Side-chain replacements in a nanobody against a Tsi6 domain-containing protein

A valine on a helix of the target, a Tsi6 domain-containing protein from Bacteroidota, offers a small nonpolar knob to the binder, a 117-residue nanobody (VHH). The same site also presents aromatic rings and charged side chains.

Target sequence: MYTDLEDNLTKKYYHEIVGKALLQAKEEYERSPDTPMNISFYNQLLDIKKTVIDHNEVYTKDEAYKKYPMAVMITRNFVAEEANIDYANMLKDIVWGISLYPTMIEE

Starting binder sequence: QLQLVESGGGLVQAGGSLRLSCTASGSAEIMGWFRQGPGKEREFVAYIFVSGGDTYYADSVKGRFTISRDNAKNTLYLQMNSLKSEDTAVYYCAAIRDLSRLDFDVWGKGTRVTVSS

Backbone model:
Amino acid sequence: MYTDLEDNLTKKYYHEIVGKALLQAKEEYERSPDTPMNISFYNQLLDIKKTVIDHNEVYTKDEAYKKYPMAVMITRNFVAEEANIDYANMLKDIVWGISLYPTMIEE
Amino acid sequence: QLQLVESGGGLVQAGGSLRLSCTASGSAEIMGWFRQGPGKEREFVAYIFVSGGDTYYADSVKGRFTISRDNAKNTLYLQMNSLKSEDTAVYYCAAIRDLSRLDFDVWGKGTRVTVSS
Repeated sequence: MYTDLEDNLTKKYYHEIVGKALLQAKEEYERSPDTPMNISFYNQLLDIKKTVIDHNEVYTKDEAYKKYPMAVMITRNFVAEEANIDYANMLKDIVWGISLYPTMIEE
Repeated sequence: QLQLVESGGGLVQAGGSLRLSCTASGSAEIMGWFRQGPGKEREFVAYIFVSGGDTYYADSVKGRFTISRDNAKNTLYLQMNSLKSEDTAVYYCAAIRDLSRLDFDVWGKGTRVTVSS
């Protein structure tokens, strides 16, 4: 069961959900490699890890949403399984959290 | 309260063109189009940022469909060219009013597009 980032707004938790999302995005790409959205999500998550987490680059909310469209593209409205709802929530939270990351406490 | 009303759906031959419209009764941050084909789940088609006009497309429609807005009329458009049978679907206008969680929380009732061979 997914815990919303808003309810645990820490760098440790942000790193955890980025890692979990990367694993799932990779699995979905490997399962359906001819689905262009799957590789796009994986590449966006890798870029977030590199820029936001590893290099501490700072983005405004607007910059993050324009740079990482995956949060807009994935929907919660038509998802049948809880694990896929959790993935959608996780992707949206990861992008939502970009502008907040520099101010998050460590743990 | 934001309301969205689609129009412009209909029957069109493969290779043809059609323009969908969506009139909004209020403001939004992002507007977009989704579609649901027979026996399929609803899928993303395109969206546009109301401010600045940046656009994004599903790969299956890139180069054939164009999303745009007329800000004075508060109207969203989807120009669909080079239509294929797989474009047959109910097309939904949708909006995100609040960038906090990026939820498409307002939906139109849809307009039907049928592409005949």

All structures and changes in binding described here are predicted, not measured. Residues are numbered sequentially along each chain, not by an antibody scheme.

In the starting design, binder Ile30, Tyr47, Leu102 and Phe104 gather around that valine, target Val72. Each mutant is made from the best design so far and compared with it, and replacements are always in the binder.

1. Is complex formation with the target favoured or disfavoured by I30L/F104Y? Prediction: favoured. Both binder positions rest against target Val72 before and after, and the hydroxyl of Tyr104 allows an added hydrogen bond to that valine's backbone. Gaining a polar link while keeping the ring contact is a plausible benefit, though the reshaped side chain at 30 may also contribute. Both replacements are carried forward.

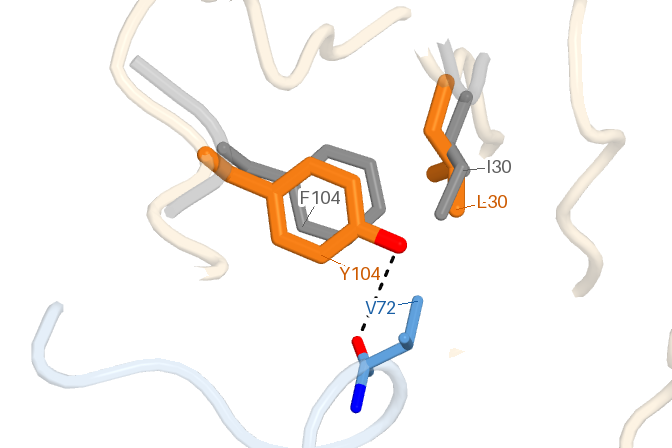
I30L/F104Y beside target Val72, with old side chains in gray, new ones in orange and the target's residues in blue. In every panel, a dashed line is a polar contact in that particular model; some don't hold up in repeat predictions, and the text doesn't count them.

2. D54H: keep or toss, binding-wise? Prediction: toss; binding worsens sharply. Binder Asp54 touches target Lys66 and forms a salt bridge with it. The mutant has no reliable modelled position on the target, but histidine lacks the negative charge, so losing that pairing is a likely cause.

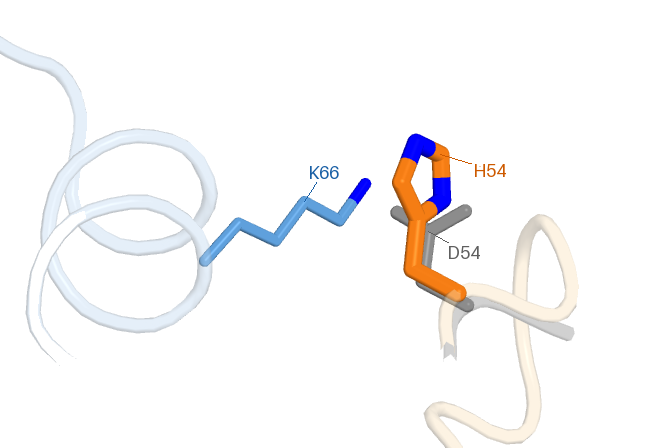
D54H beside target Lys66.

3. Should L99M/Y104N be avoided? Prediction: yes, binding drops. Binder Leu99 lies against target Tyr65 and hydrogen-bonds to it through its own backbone, while binder Tyr104 holds target Val72. The new contacts are uncertain. Asparagine is probably too short and polar to stand in for the ring, and methionine is more flexible than leucine, so either could be responsible.

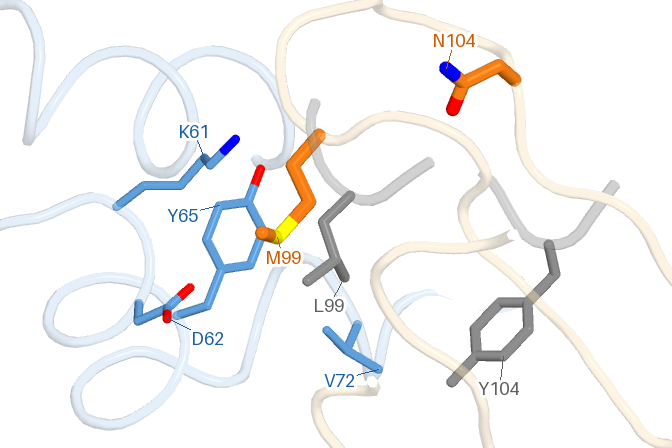
L99M/Y104N with target Lys61, Asp62, Tyr65 and Val72.

4. Is Y47L/Y104D harmful or helpful? Prediction: very harmful, apparently. The mutant removes two binder rings from target Val72, one of which, Tyr47, also covers target Pro69. No dependable arrangement emerges. Less nonpolar cover and a charge brought near the valine could both be costly, but their shares cannot be separated.

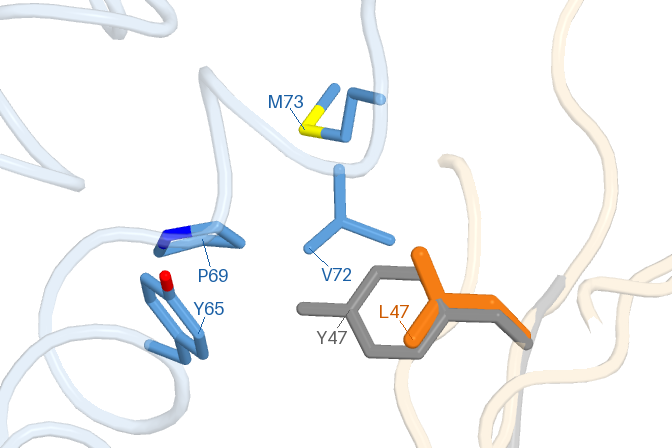
Y47L, laid onto the earlier design's pose, with target Tyr65, Pro69, Val72 and Met73.

5. Is Y47F/S100I a gain, a loss or neutral for binding? Prediction: a loss. Binder Tyr47 sits on target Pro69 and Val72, and the backbone of binder Ser100 hydrogen-bonds to target Trp96. In principle both interactions could survive these replacements. With the mutant's placement unsettled, the contacts do not explain the result.

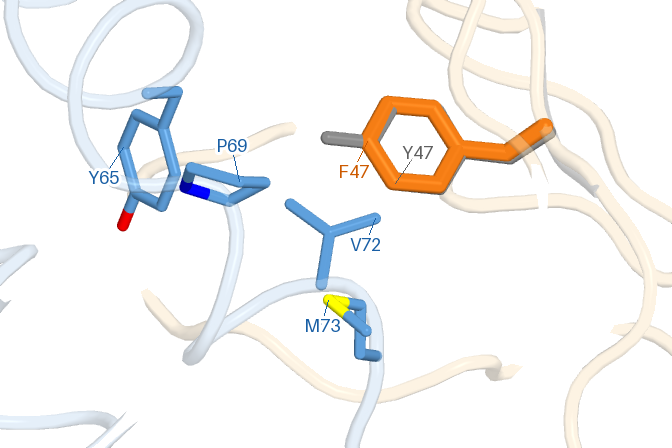
Y47F with target Tyr65, Pro69, Val72 and Met73.

6. Does D54S/S100R favour or disfavour complex formation? Prediction: it strongly disfavours it. Serine cannot reproduce the salt bridge from binder Asp54 to target Lys66. Arginine adds bulk and positive charge where the binder backbone meets target Trp96. Either might disturb the interface, and the modelled complex is too uncertain to say which.

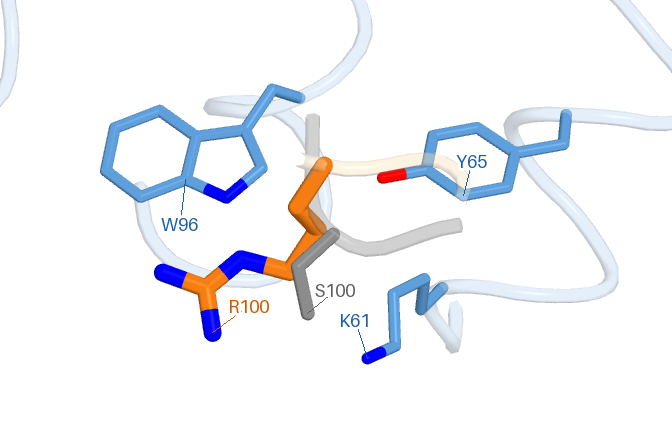
S100R, overlaid on the earlier design's pose, with target Lys61, Tyr65 and Trp96.

7. D103S: keep or toss? Prediction: toss; binding weakens. Binder Asp103 forms a salt bridge with Arg76, on a target loop. Where the serine would sit is unclear, but a small neutral hydroxyl is presumably a poorer partner for arginine than a carboxylate is.

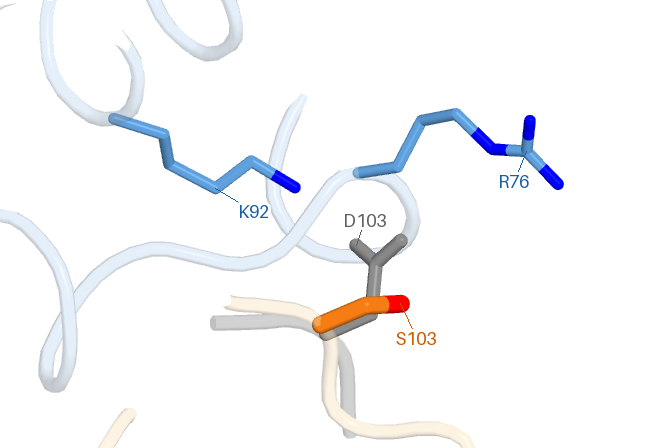
D103S with target Arg76 and Lys92.

8. Should D54W/R101H be avoided? Prediction: yes, binding drops steeply. In the best design so far, binder Asp54 pairs with target Lys66, and binder Arg101 with target Glu6. Neither tryptophan nor a mostly uncharged histidine is likely to sustain a salt bridge. That could account for the drop, although the mutant cannot be placed with confidence.

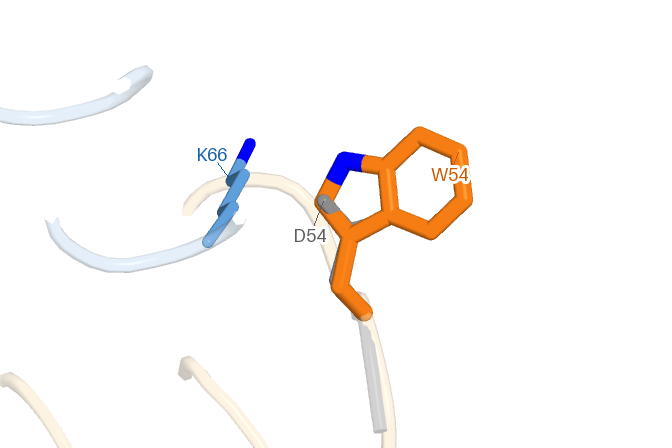
D54W, laid onto the earlier design's pose, beside target Lys66.

9. Is D103N harmful or helpful? Prediction: very harmful, it seems. Asparagine keeps roughly the shape of binder Asp103 without its charge, so this result and D103S both point to the salt bridge with target Arg76. Neither mutant gives a trustworthy structure, and why asparagine fares worse than serine is unexplained.

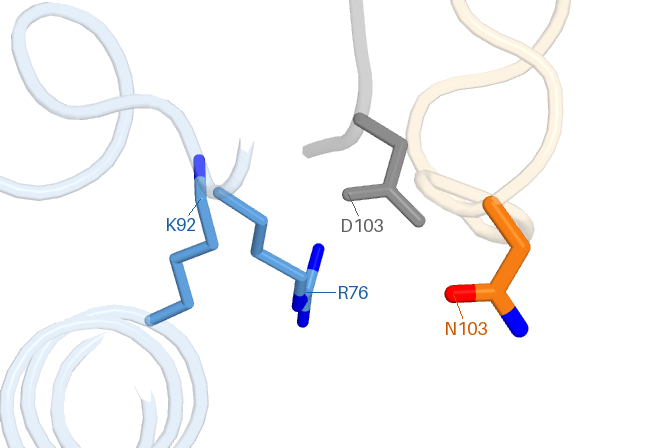
D103N, overlaid on the earlier design's pose, with target Arg76 and Lys92.

10. Does F49Y count as a gain, a loss or neutral for binding? Prediction: a gain. Binder Phe49 touches target Tyr65 and Lys66, whereas the tyrosine keeps only the lysine contact. Elsewhere, binder Trp107 now meets target Asn77 and hydrogen-bonds to it. The added hydroxyl shows no bond of its own to the target, so the benefit may come from a small shift in how the binder sits. F49Y is carried forward.

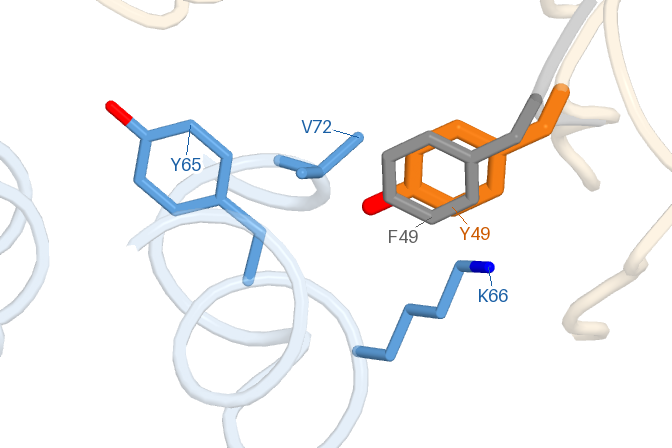
F49Y with target Tyr65, Lys66 and Val72.

11. Is complex formation favoured or disfavoured by Y56V/L102Y? Prediction: strongly favoured. Binder Val56 covers target Pro69 and Met73 as the tyrosine does, so a small nonpolar group seems sufficient there. Binder Tyr102 keeps the leucine's contact with target Tyr65 and its backbone hydrogen bond to target Lys92, while trading target Ala71 for Lys61 and Val72. Next door, binder Asp103 settles against target Arg76 and gains a salt bridge to target Lys92. There are apparent costs: binder Arg101 nears the like-charged target Arg76, and binder Leu99, Ser100 and Trp107 lose their hydrogen bonds to target Tyr65, Trp96 and Asn77, respectively. The larger ring at 102 and the new charge pair may outweigh these, though neither replacement is tested alone. Both are carried forward.

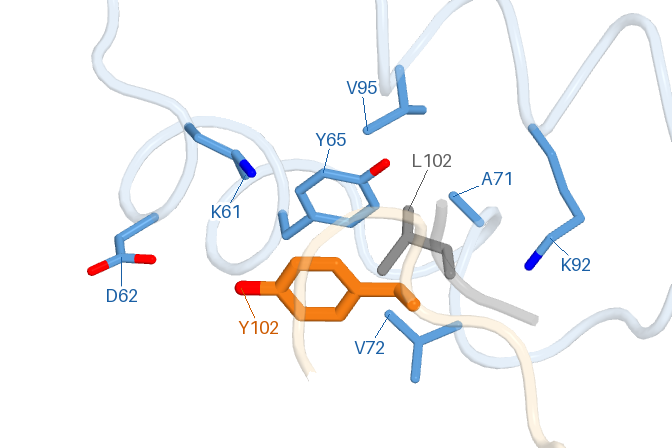
L102Y with target Lys61, Asp62, Tyr65, Ala71, Val72, Lys92 and Val95.

12. Y49F/Y102L: keep or toss, as far as binding goes? Prediction: toss; binding is much weaker. This restores two starting residues, giving up binder Tyr49 on target Lys66 and binder Tyr102 on target Lys61, Tyr65 and Val72. The resulting contacts cannot be assigned reliably. The drop fits the earlier gains with these tyrosines, without showing how much each supplies.

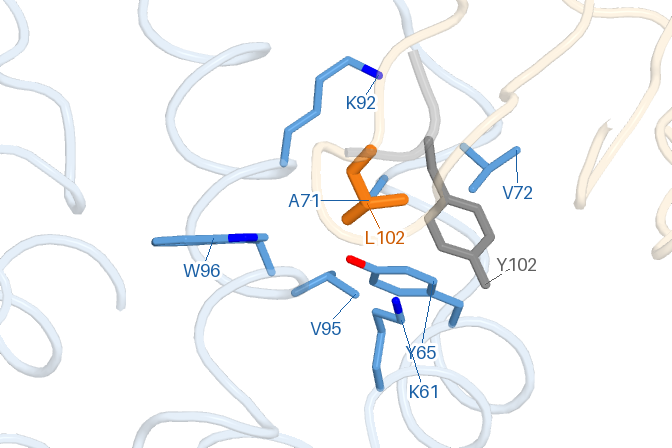
Y102L with target Lys61, Tyr65, Ala71, Val72, Lys92, Val95 and Trp96.

13. Should L99W/Y102L be avoided? Prediction: yes, binding falls a long way. Binder Leu99 by now only grazes target Lys61, so it has little contact to lose, while binder Tyr102 is broadly engaged. Removing that ring is the feature shared with the previous mutant and a reasonable suspect. The bound geometry is unresolved, however, and a bulky tryptophan could do its own damage.

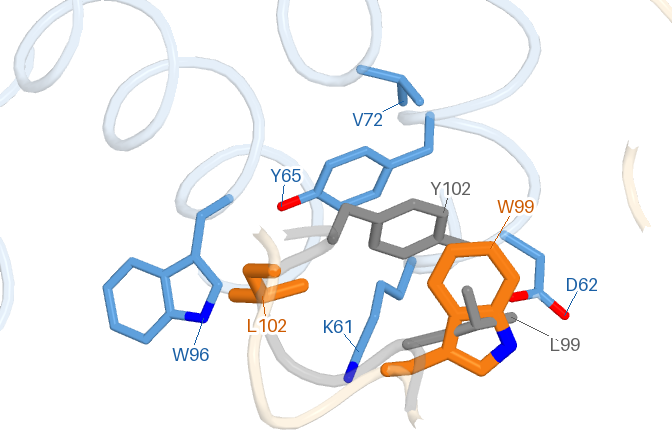
L99W/Y102L, laid onto the earlier design's pose, with target Lys61, Asp62, Tyr65, Val72 and Trp96.

14. Is D54G harmful or helpful? Prediction: very harmful, apparently. Glycine removes the binder side chain that pairs with target Lys66, and no convincing complex is found. Since histidine and glycine each fare badly as single replacements, the missing charge is a likelier explanation than size.

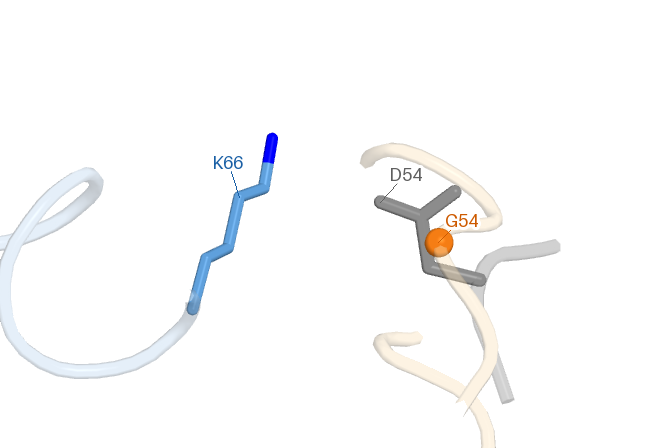
D54G beside target Lys66.

15. Which label fits D54G/Y104W for binding: gain, loss or neutral? Prediction: loss. Binder Gly54 makes no lasting contact with the target, while binder Trp104 keeps both the packing on target Val72 and the hydrogen bond to its backbone. Binder Leu30 leaves target Val72, binder Tyr47 leaves target Pro69, and binder Tyr102 loses its backbone bond to target Lys92. Even so, the predicted drop is milder than with D54G alone. Tryptophan, also an aromatic hydrogen-bond donor, may therefore partly compensate, but it is not carried forward.

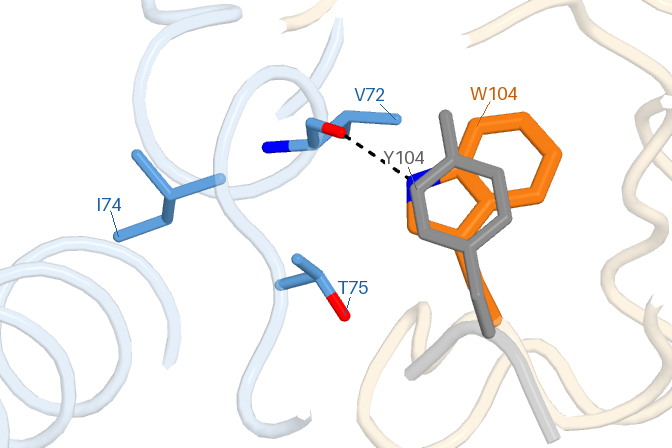
Y104W with target Val72, Ile74 and Thr75.

16. Is complex formation favoured or disfavoured by Y47G/L99I? Prediction: strongly disfavoured. Binder Gly47 retains none of the tyrosine's hold on target Pro69 and Val72. Binder Ile99 stays marginal, brushing target Lys61 and Tyr65. Binder Phe44 gains contact with target Val72, and binder Asp103 touches and hydrogen-bonds to target Thr75. Meanwhile, binder Tyr49, Arg101 and Tyr102 come away from target Lys66, Trp96 and Lys61, respectively. The missing ring at 47 is the likelier cause, though it is not isolated.

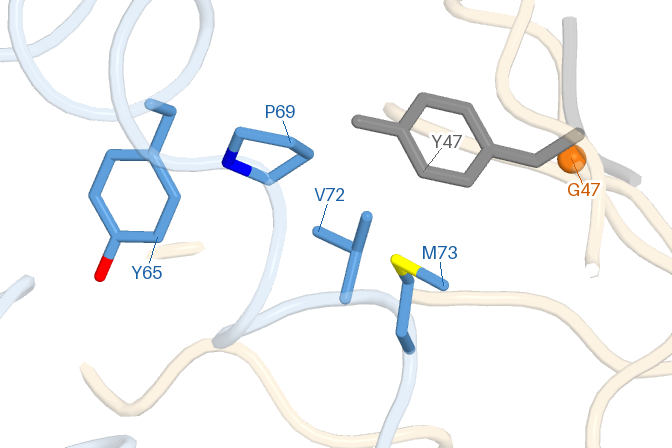
Y47G with target Tyr65, Pro69, Val72 and Met73.

17. R101G: keep or toss? Prediction: toss; binding worsens greatly. Binder Arg101 forms salt bridges with target Glu6 and Asp93 and lies against target Trp96. Glycine would relieve the repulsion from target Arg76, but it forfeits those interactions and may loosen the binder loop. The trade looks poor, although the mutant's own contacts remain undetermined.

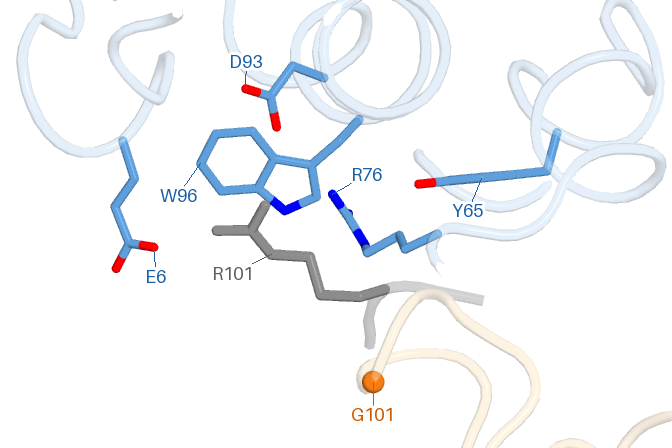
R101G, overlaid on the earlier design's pose, with target Glu6, Tyr65, Arg76, Asp93 and Trp96.

The best design overall is mutant 11, which differs from the start by I30L/F49Y/Y56V/L102Y/F104Y. It is predicted to bind far better than the starting design, and its interface is modelled with confidence.

Final binder sequence: QLQLVESGGGLVQAGGSLRLSCTASGSAELMGWFRQGPGKEREFVAYIYVSGGDTVYADSVKGRFTISRDNAKNTLYLQMNSLKSEDTAVYYCAAIRDLSRYDYDVWGKGTRVTVSS

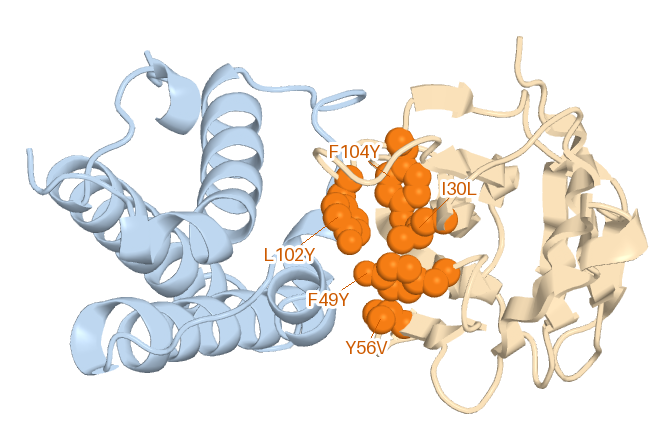
The whole final complex, with the target in pale blue, the binder in pale orange and the side chains that differ from the start as orange spheres.

The predictions favour nonpolar cover over target Pro69, Val72 and Met73, supplied by aromatic rings at binder positions 47, 102 and 104 together with the aliphatic Leu30 and Val56. At 104, a ring that can also donate a hydrogen bond to the target backbone appears to suit best. At binder position 49, beside target Lys66, tyrosine is preferred to phenylalanine. Binder Phe34, Arg42, Phe44, Asp59 and Trp107 add further contacts, but their alternatives are untested.

The predictions also favour matched charges around this patch: binder Asp54 for target Lys66, binder Asp103 for target Arg76 and Lys92, and binder Arg101 for target Glu6 and Asp93. They argue against removing any of these charges, even with a lookalike such as asparagine at 103, and against trading the rings at 47, 102 or 104 for smaller, nonaromatic side chains, although the evidence on those rings comes from paired replacements.